# Designing a minibinder against a Nocardioidaceae ferritin-like protein

The target is a ferritin-like domain-containing protein from a Nocardioidaceae bacterium. The binding site spans two neighbouring helices and the long loop that follows them to the C-terminus.

Target sequence: MEAGELDVVERALAIEHEAVYAYGVVGGVLDPGTAEAGRALDGYEAHRARRDRLEDVVQELGSEPTPAEPGYVLPAPVTDVDSAARLARRVEDRSAVAYAQLVGSSVGDVRAVAVDWLTDAATRGLSWGASPTAFPGLRPVTS

Starting design, an 88-residue minibinder: MEKYKKIIEETDADTLADVAELLSEEMGEKIDKEELIEIYKAVLKVLIQKLIESEEFREALKKAGAEYKKNFKLVEKAKEIIKKLKEA

Backbone model:
């Protein structure tokens, strides 16, 4: 079953809302000044920027962007670098799935942006220790 | 990295897919990690650009979220598409 472009964009926006929350949690357990903390800040800022652009895309498609929930249930506790990296990898995997769908469901400028964000998700996942794949967004998500 | 972009753009999808997964196996002692990640990103971007010309690949991408539990079939379809592109 195929989703319309607006539905896929809203799904990606929902994923980015979760990503911003999750990266706040990831950053909160990392020691300041470490490479991991810098990576978490970079990820947080990237996902915020994508959220903002997706909200603009929703408005351009004639709808009101769905706001973030107050908080999200995490799949596991985040207490250290290892659990933070696992959450970050999950976030990037879920982002990659959403952007794969958007690449397939869009054309023109939206597709070009989705390709950039799909490749960013894959490479950011790699920086957190994900196994690289030739087919980002098509790999099973692991928790 | 600009010199690698041209070589990557001229490389077929079959080879790019192999390179993407081989880069992961060589992540470590020989190549600076930041450089490896940038090469991986460039390879993936070009690979996707070559594959999105295929209607079959675009259809597979549309199903990524809906067929999550069957993603191995989507990967196999992508590999078949790569073979078809090589034959063209």
């Amino acid at each position: 079953m195929e989703a319309g472009e607006l539905d896929v964009v809203e799904r990606a926006l929902a994923i980015e809302h979760e990503a911003v929350y999750a990266y706040g949690v990831v950053g909160g357990v990392l020691d300041p000044g470490t490479a991991e903390a810098g990576r978490a800040l970079d990820g947080y800022e990237a996902h915020r920027a994508r959220r903002d652009r997706l909200e603009d895309v929703v408005q351009e498609l004639g709808s009101e962007p769905t706001p973030a929930e107050p908080g999200y249930v995490l799949p596991a506790p985040v207490t250290d670098v290892d659990s933070a990296a696992r959450l970050a990898r999950r976030v990037e995997d879920r982002s990659a799935v959403a952007y794969a769908q958007l690449v397939g469901s869009s054309v023109g400028d939206v597709r070009a942006v989705a390709v950039d964000w799909l490749t960013d998700a894959a490479t950011r996942g790699l920086s957190w220790g994900a196994s690289p794949t030739a087919f980002p967004g098509l790999r099973p998500v692991t928790s | 990295m600009e010199k690698y972009k041209k070589i990557i753009e001229e490389t077929d999808a079959d080879t790019l897919a192999d390179v993407a997964e081989l880069l992961s196996e060589e992540m470590g002692e020989k190549i600076d990690k930041e450089e490896l990640i940038e090469i991986y990103k460039a390879v993936l971007k070009v690979l996707i650009q070559k594959l999105i010309e295929s209607e079959e690949f675009r259809e597979a991408l549309k199903k990524a979220g809906a067929e999550y539990k069957k993603n191995f079939k989507l990967v196999e379809k992508a590999k078949e598409i790569i073979k078809k592109l090589k034959e063209a």

Every structure here is computed, and every statement about binding comes from a prediction rather than a measurement. Each step makes one or more swaps in the current lead, meaning the best design so far, and is compared with it. Swaps are always in the binder.

## Helix 2 and the target's C-terminal loop

Step 1 is Ser24Val/Ala60Lys/Lys70Phe, and against the starting design the predicted advantage goes to the variant. In helix 2, Ser24 rests on target Pro132, while Val24 also reaches Leu126, putting a nonpolar side chain against a nonpolar patch. Position 60 in helix 4 only grazes target Leu138 either way. Loop residue Lys70 has no lasting contact, whereas Phe70 makes a backbone hydrogen bond to target Arg94. The valine's fit is a plausible contributor, but no swap is tested alone. All three are carried forward.

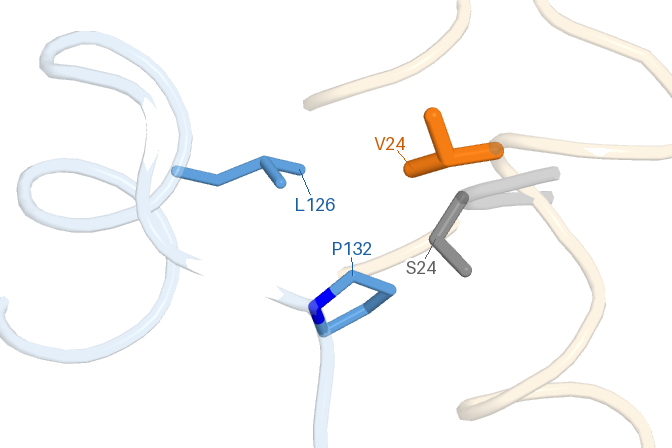
Ser24Val beside target Leu126 and Pro132, with the old side chain gray, the new one orange and the target's residues blue. Each close-up shows one of several predicted models, with close polar atoms joined by dashes; the text follows the consensus of the predictions, so the two can differ.

In step 2, the modelled interface after Ala20Trp/Gly65Val/Glu76Leu is much less stable. Ala20 in helix 2 lies against target Ala134. Tryptophan adds Thr133 and a hydrogen bond to the Pro132 backbone, but the neighbouring binder Glu21 loses its hold on target Thr133 and Ala134, hydrogen bond included. The large ring may be crowding it out. Loop position 65 stays at the fringe, and Leu76 in helix 5 gives up the glutamate's contact with target Val73. The lead is unchanged.

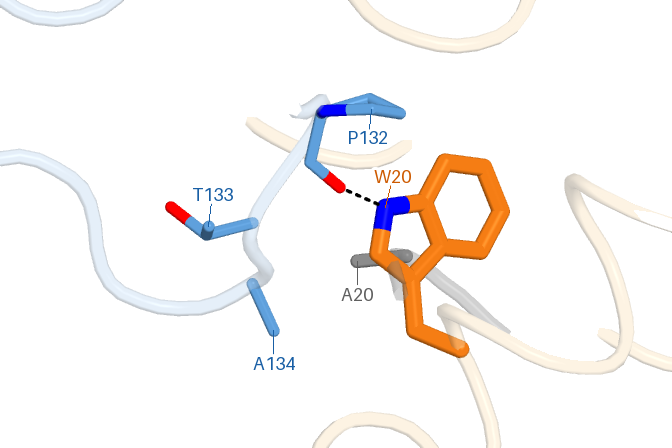
Ala20Trp with target Pro132, Thr133 and Ala134.

## Helix 3 and the loop after helix 4

Step 3, Tyr40Gln/Ile52Tyr/Phe72Tyr, is predicted to bind far more weakly than the current lead. The variant has no reliable placement on the target, so only the old contacts can be described. Tyr40 in helix 3 lies among target Ala122, Thr123, Leu126 and Pro132 and hydrogen-bonds to the Thr133 backbone. Ile52, further along that helix, meets target Arg111, and loop residue Phe72 touches target Glu18, Tyr72, Leu74 and Pro75. Glutamine lacks the ring that fills the space at position 40, though any of the swaps could be responsible.

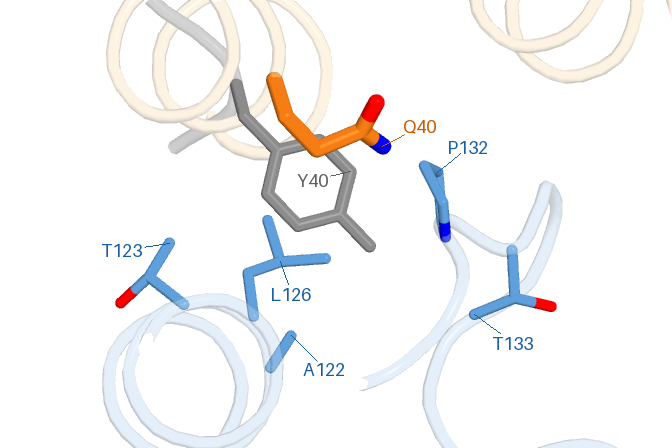
Tyr40Gln with target Ala122, Thr123, Leu126, Pro132 and Thr133.

With Ile48Leu/Asn71Tyr/Lys79Val in step 4, predicted recognition of the target is far poorer, and again no dependable complex emerges. In the lead, Ile48 in helix 3 sits on target Val115, loop residue Asn71 brushes Glu18 and Arg94, and Lys79 in helix 5 hydrogen-bonds to the backbone of target Pro75. Valine cannot make that side-chain bond and suits a helix less well, but the cause remains open.

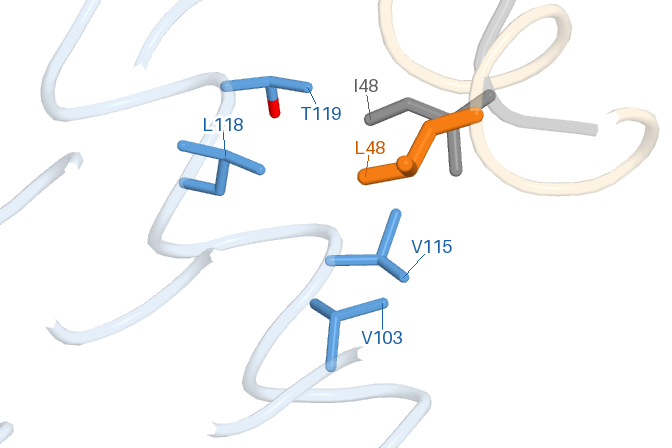
Ile48Leu with target Val103, Val115, Leu118 and Thr119.

Step 5 sets Lys60Glu/Lys69Arg/Phe72Met against the current lead, and the lead has a large predicted advantage. Glu60 drops the faint contact with target Leu138, while Arg69 in the loop newly reaches target Val141. Met72 keeps none of the phenylalanine's contacts. The binder shifts on the target, and its Glu21 loses the hydrogen bond to target Ala134. Losing the ring at 72 may contribute, although a charge reversal comes with it.

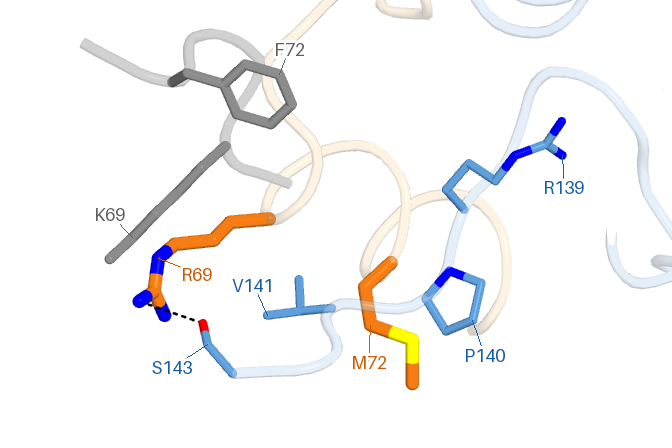
Phe72Met and Lys69Arg with target Arg139, Pro140, Val141 and Ser143, the old binder overlaid on the new pose.

After step 6, Glu35Lys/Ile48Leu/Phe57Tyr, the interface is predicted to be more stable. Position 35 in helix 3 makes no sustained contact in either form. Leu48 touches target Leu118 as well as Val115, as its branch further from the backbone might allow. In helix 4, Tyr57 keeps the contact with target Phe135 and adds Leu138. Binder Ala66 also gains a backbone-to-backbone hydrogen bond with target Arg139. The credit cannot be divided, but Ile48Leu is evidently tolerable, so it is unlikely to explain step 4 by itself. This variant becomes the current lead.

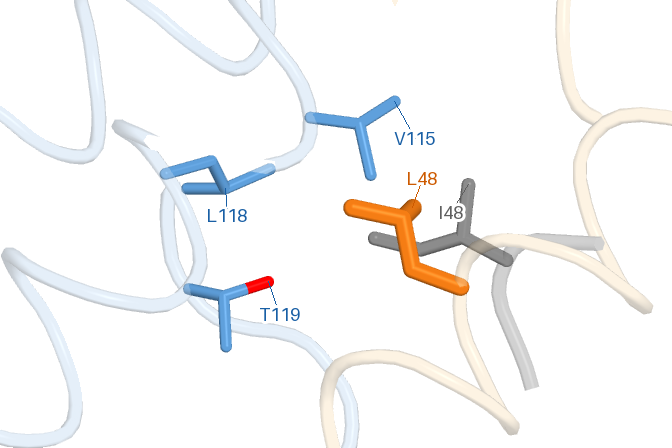
Ile48Leu with target Val115, Leu118 and Thr119.

## Contacts along the target's C-terminal loop

Step 7, Glu21Asn/Leu61Val/Phe70Ile, appears in the model to bind less strongly than the current lead. The shorter Asn21 loses the hydrogen bond to the target's Ala134 backbone and only skims the loop. In helix 4, Leu61 fills a mostly nonpolar spot formed by target Ala100, Val103, Gly104 and Leu138, of which valine reaches only Ala100 and Leu138. Phe70, which in this lead lies on target Ala134 and Phe135, gives way to an isoleucine that touches Pro140 and pairs backbones with Val141. Each side chain is smaller than before, and lost packing could explain the decline.

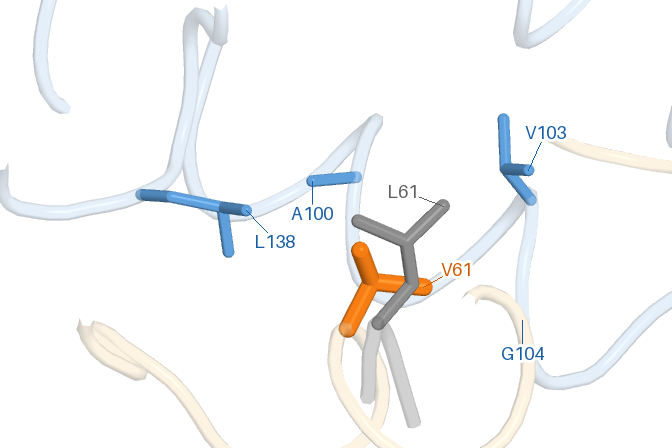
Leu61Val with target Ala100, Val103, Gly104 and Leu138.

In step 8, Glu21Gly/Lys60Arg/Tyr68Arg, computed recognition is much poorer. Gly21 has no side chain to bond with the target's Ala134 backbone, and Arg60 is as peripheral as the lysine. Binder Tyr68 lies along target Phe135, Leu138, Arg139 and Pro140, hydrogen-bonds to Thr133, and pairs its backbone with Arg139 and Val141. Arg68 merely touches Val141. A flexible, charged side chain probably suits this stretch less than a flat ring, though the glycine may also cost something.

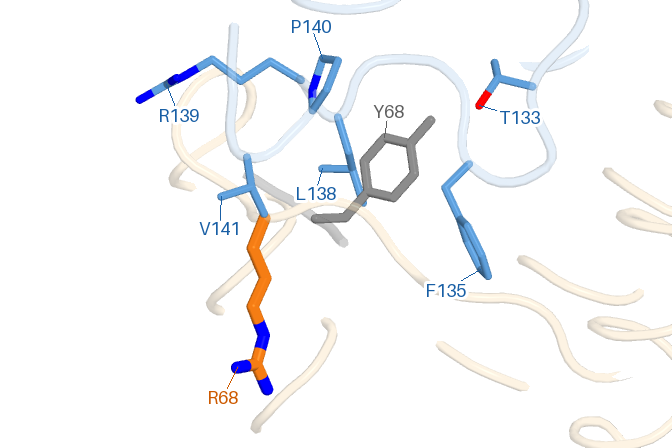
Tyr68Arg with target Thr133, Phe135, Leu138, Arg139, Pro140 and Val141.

Step 9 compares Tyr40Leu with the current lead, and the prediction favors the lead by a wide margin. Tyrosine bridges the target's helix, at Thr123 and Leu126, and its loop, at Pro132 and the Thr133 backbone. Leucine hardly reaches Leu126 and has no hydroxyl to offer. The binder moves, losing the hydrogen bonds from its Glu21 to target Ala134 and from its Lys62 to target Gln101. This single swap suggests that Tyr40 helps set the position of the whole binder.

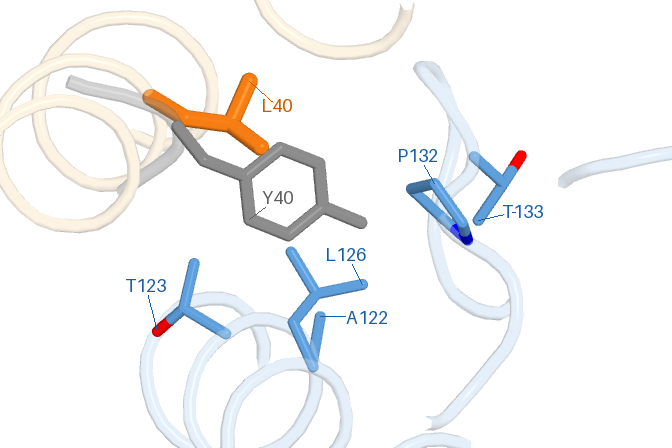
Tyr40Leu with target Ala122, Thr123, Leu126, Pro132 and Thr133.

The interface after Leu74Asn, step 10, is predicted to be more stable. Neither side chain at this binder loop position stays in touch with the target. Elsewhere, binder Leu23 and Met27 gain contact with target Pro132 and binder Lys33 bonds to the target's Ser127 backbone, while the salt bridge from binder Lys45 to target Asp116 is among the losses. Direct contacts do not explain the gain, though asparagine may favor a different loop shape. The swap is carried forward.

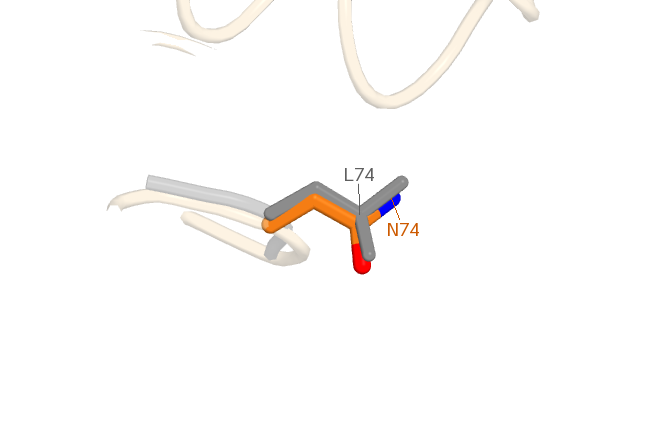
Leu74Asn, with no target residue near enough to be drawn.

## Helices 3 and 4 against the target's helices

Step 11, Lys62Asn, is expected to bind much less strongly than the current lead. Lys62 in helix 4 touches target Glu2 and Gly104 and makes a backbone hydrogen bond to Gln101. Asparagine keeps Gly104 and bonds to the backbones of Gly104 and Ser105, but loses Glu2 and Gln101. The new hydrogen bonds do not compensate, perhaps because a long, positive side chain is a better partner for the acidic Glu2.

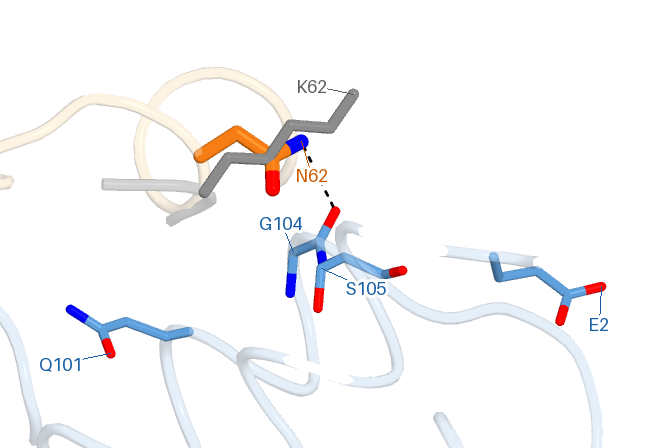
Lys62Asn with target Glu2, Gln101, Gly104 and Ser105.

With Tyr40Met in step 12, modelled recognition is far poorer. Methionine only brushes target Leu126 and Thr133, giving up Ala122, Thr123, Pro132 and the hydrogen bond to the Thr133 backbone. Together with the glutamine and leucine variants, this suggests that neither flexibility nor hydrophobicity can replace a rigid ring tipped with a hydroxyl. These swaps do not separate the roles of ring and hydroxyl.

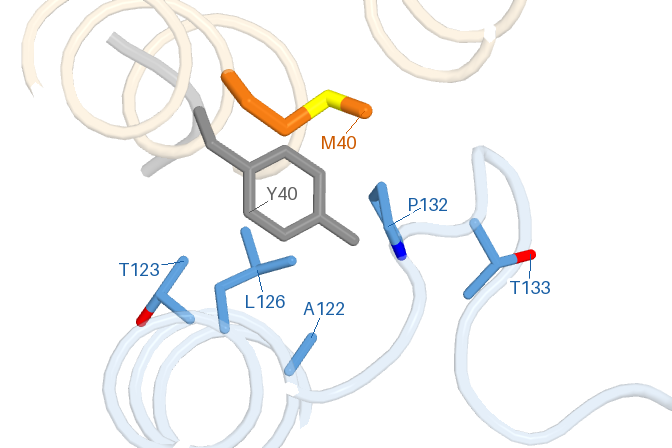
Tyr40Met with target Ala122, Thr123, Leu126, Pro132 and Thr133.

Step 13 weighs Lys33Tyr/Leu44Trp/Leu61Phe against the current lead, which holds a large predicted advantage. In helix 3, Tyr33 removes a positive charge near target Arg39 but also loses the lysine's hydrogen bond to Ser127. Trp44 adds target Leu118 and Phe135 to the leucine's Thr119 and Pro136. Phe61 gains a backbone bond with target Gln101 yet loses Val103 and Gly104. Binder Glu21 also loses its hydrogen bond to target Ala134, so the added bulk may keep the binder from seating properly.

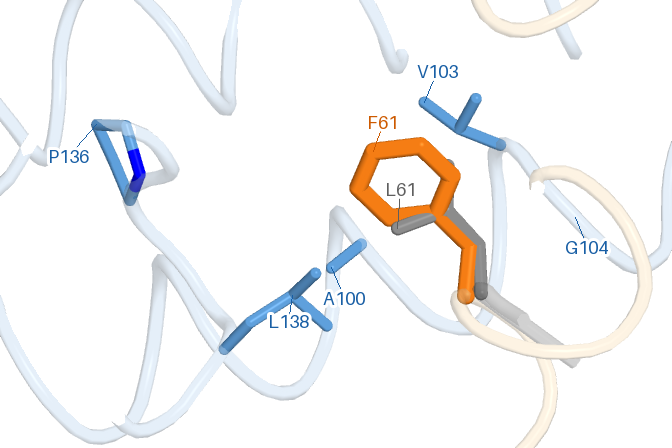
Leu61Phe with target Ala100, Val103, Gly104, Pro136 and Leu138.

After Arg58Met in step 14, the computed interface is about as stable as before. Arg58 in helix 4 sits near the similarly charged target Arg111. Methionine removes that pairing and touches target Val103. Both changes look helpful, but the repulsion may be mild and the new contact modest. The lead keeps Arg58.

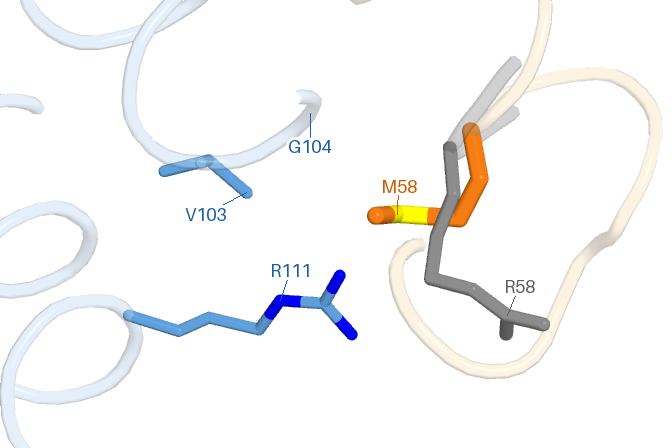
Arg58Met with target Val103, Gly104 and Arg111.

Step 15, Lys41Glu/Leu48Ala/Leu61Gln, is predicted to bind less strongly than the current lead. Position 41 in helix 3 touches target Thr123 with either charge. Ala48 is too short to cover target Val115 and Leu118, and polar Gln61 retains only Ala100 of the leucine's partners. Binder Lys62 also loses its bond to target Gln101. Thinner nonpolar packing is a likely cause, though the swaps are not separated.

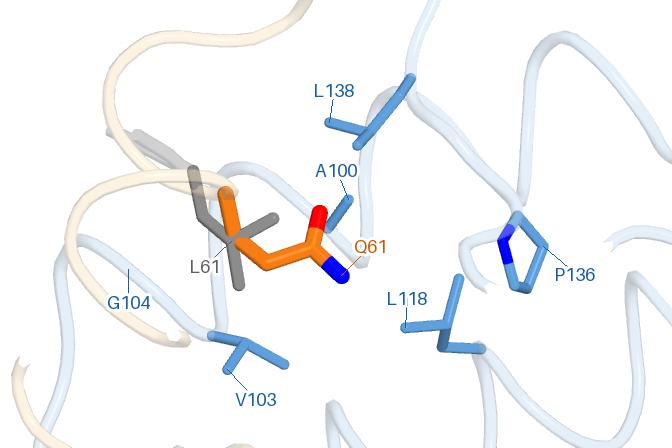
Leu61Gln with target Ala100, Val103, Gly104, Leu118, Pro136 and Leu138.

In step 16, Leu61Lys, predicted recognition is much poorer. Lysine keeps only target Leu138, and its charge is ill suited to this nonpolar spot. Valine, phenylalanine, glutamine and lysine at 61 all lose target Val103 and Gly104, which suggests that leucine's shape matters along with its hydrophobicity. Only the lysine is tested alone.

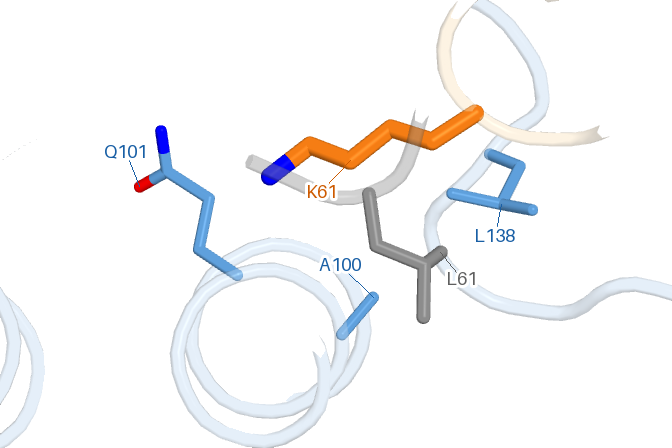
Leu61Lys with target Ala100, Gln101 and Leu138, the old binder overlaid on the new pose.

## The patch around target Leu126 and Pro132

Step 17 pits Leu23Thr against the current lead, and the predicted advantage lies heavily with the lead. Leu23 in helix 2 rests on target Pro132, which the shorter, more polar threonine fails to reach. Binder Met27 comes off that proline too. The two residues probably help cover its ring together, and threonine's lower helix preference may add to the loss.

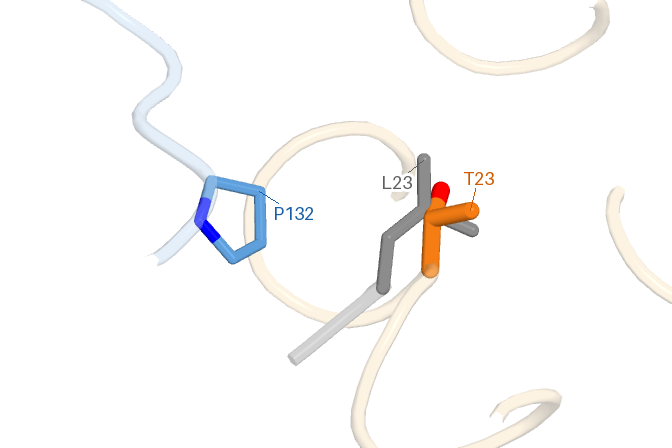
Leu23Thr with target Pro132.

The modelled interface after step 18, Ile37Met/Arg58Tyr/Lys63Tyr, is less stable. In helix 3, Met37 adds target Thr123 to the isoleucine's Leu126 and Ser127. Tyr58 touches target Gly104 and hydrogen-bonds to Arg111, while Tyr63 in the loop loses a faint contact with target Gln101. These local changes do not explain the decline. Binder Leu23 and Met27 both leave target Pro132, however, which may outweigh the gains. The lead is unchanged.

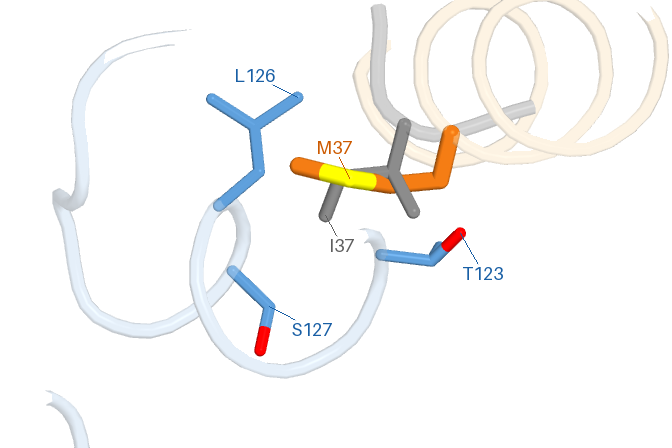
Ile37Met with target Thr123, Leu126 and Ser127.

## The resulting design

The best design overall comes from step 10 and carries Ser24Val/Glu35Lys/Ile48Leu/Phe57Tyr/Ala60Lys/Lys70Phe/Leu74Asn. It is predicted to bind far better than the starting design, with a confidently modelled interface.

Final sequence: MEKYKKIIEETDADTLADVAELLVEEMGEKIDKEKLIEIYKAVLKVLLQKLIESEEYREKLKKAGAEYKFNFKNVEKAKEIIKKLKEA

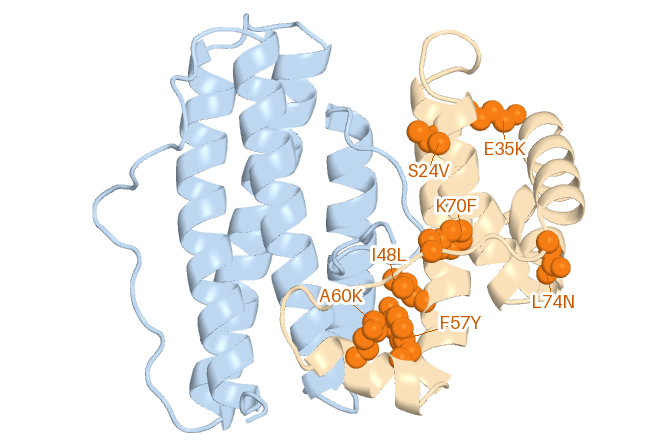
The whole final complex, with the target pale blue, the binder pale orange and side chains that differ from the start shown as orange spheres.

## What this target wants from a binder

The predictions favor close nonpolar packing, backed by hydrogen bonds to the target's backbone. Single swaps give the clearest evidence, and they favor four binder residues: Tyr40 bridging the target's helix and loop, Leu61 against target Ala100, Val103, Gly104 and Leu138, Lys62 beside target Glu2 and Gln101, and Leu23 on target Pro132. They also favor asparagine over leucine at binder position 74, away from direct contact, and show no preference between arginine and methionine at 58.

Combined swaps give weaker support for binder Glu21 bonding to the target's Ala134 backbone, Val24 on target Pro132, Leu48 on target Val115 and Leu118, and aromatic rings at binder 68 and 70 along the target's C-terminal loop.

The predictions disfavor non-aromatic replacements at binder position 40, a charge at 61, and shorter polar residues at 23 or 62. Less certainly, they disfavor large rings at 20, 44 or 61. A new contact or the removal of a like-charge pair is not enough by itself, and the favored designs keep the existing grip on target Pro132 through Ala134.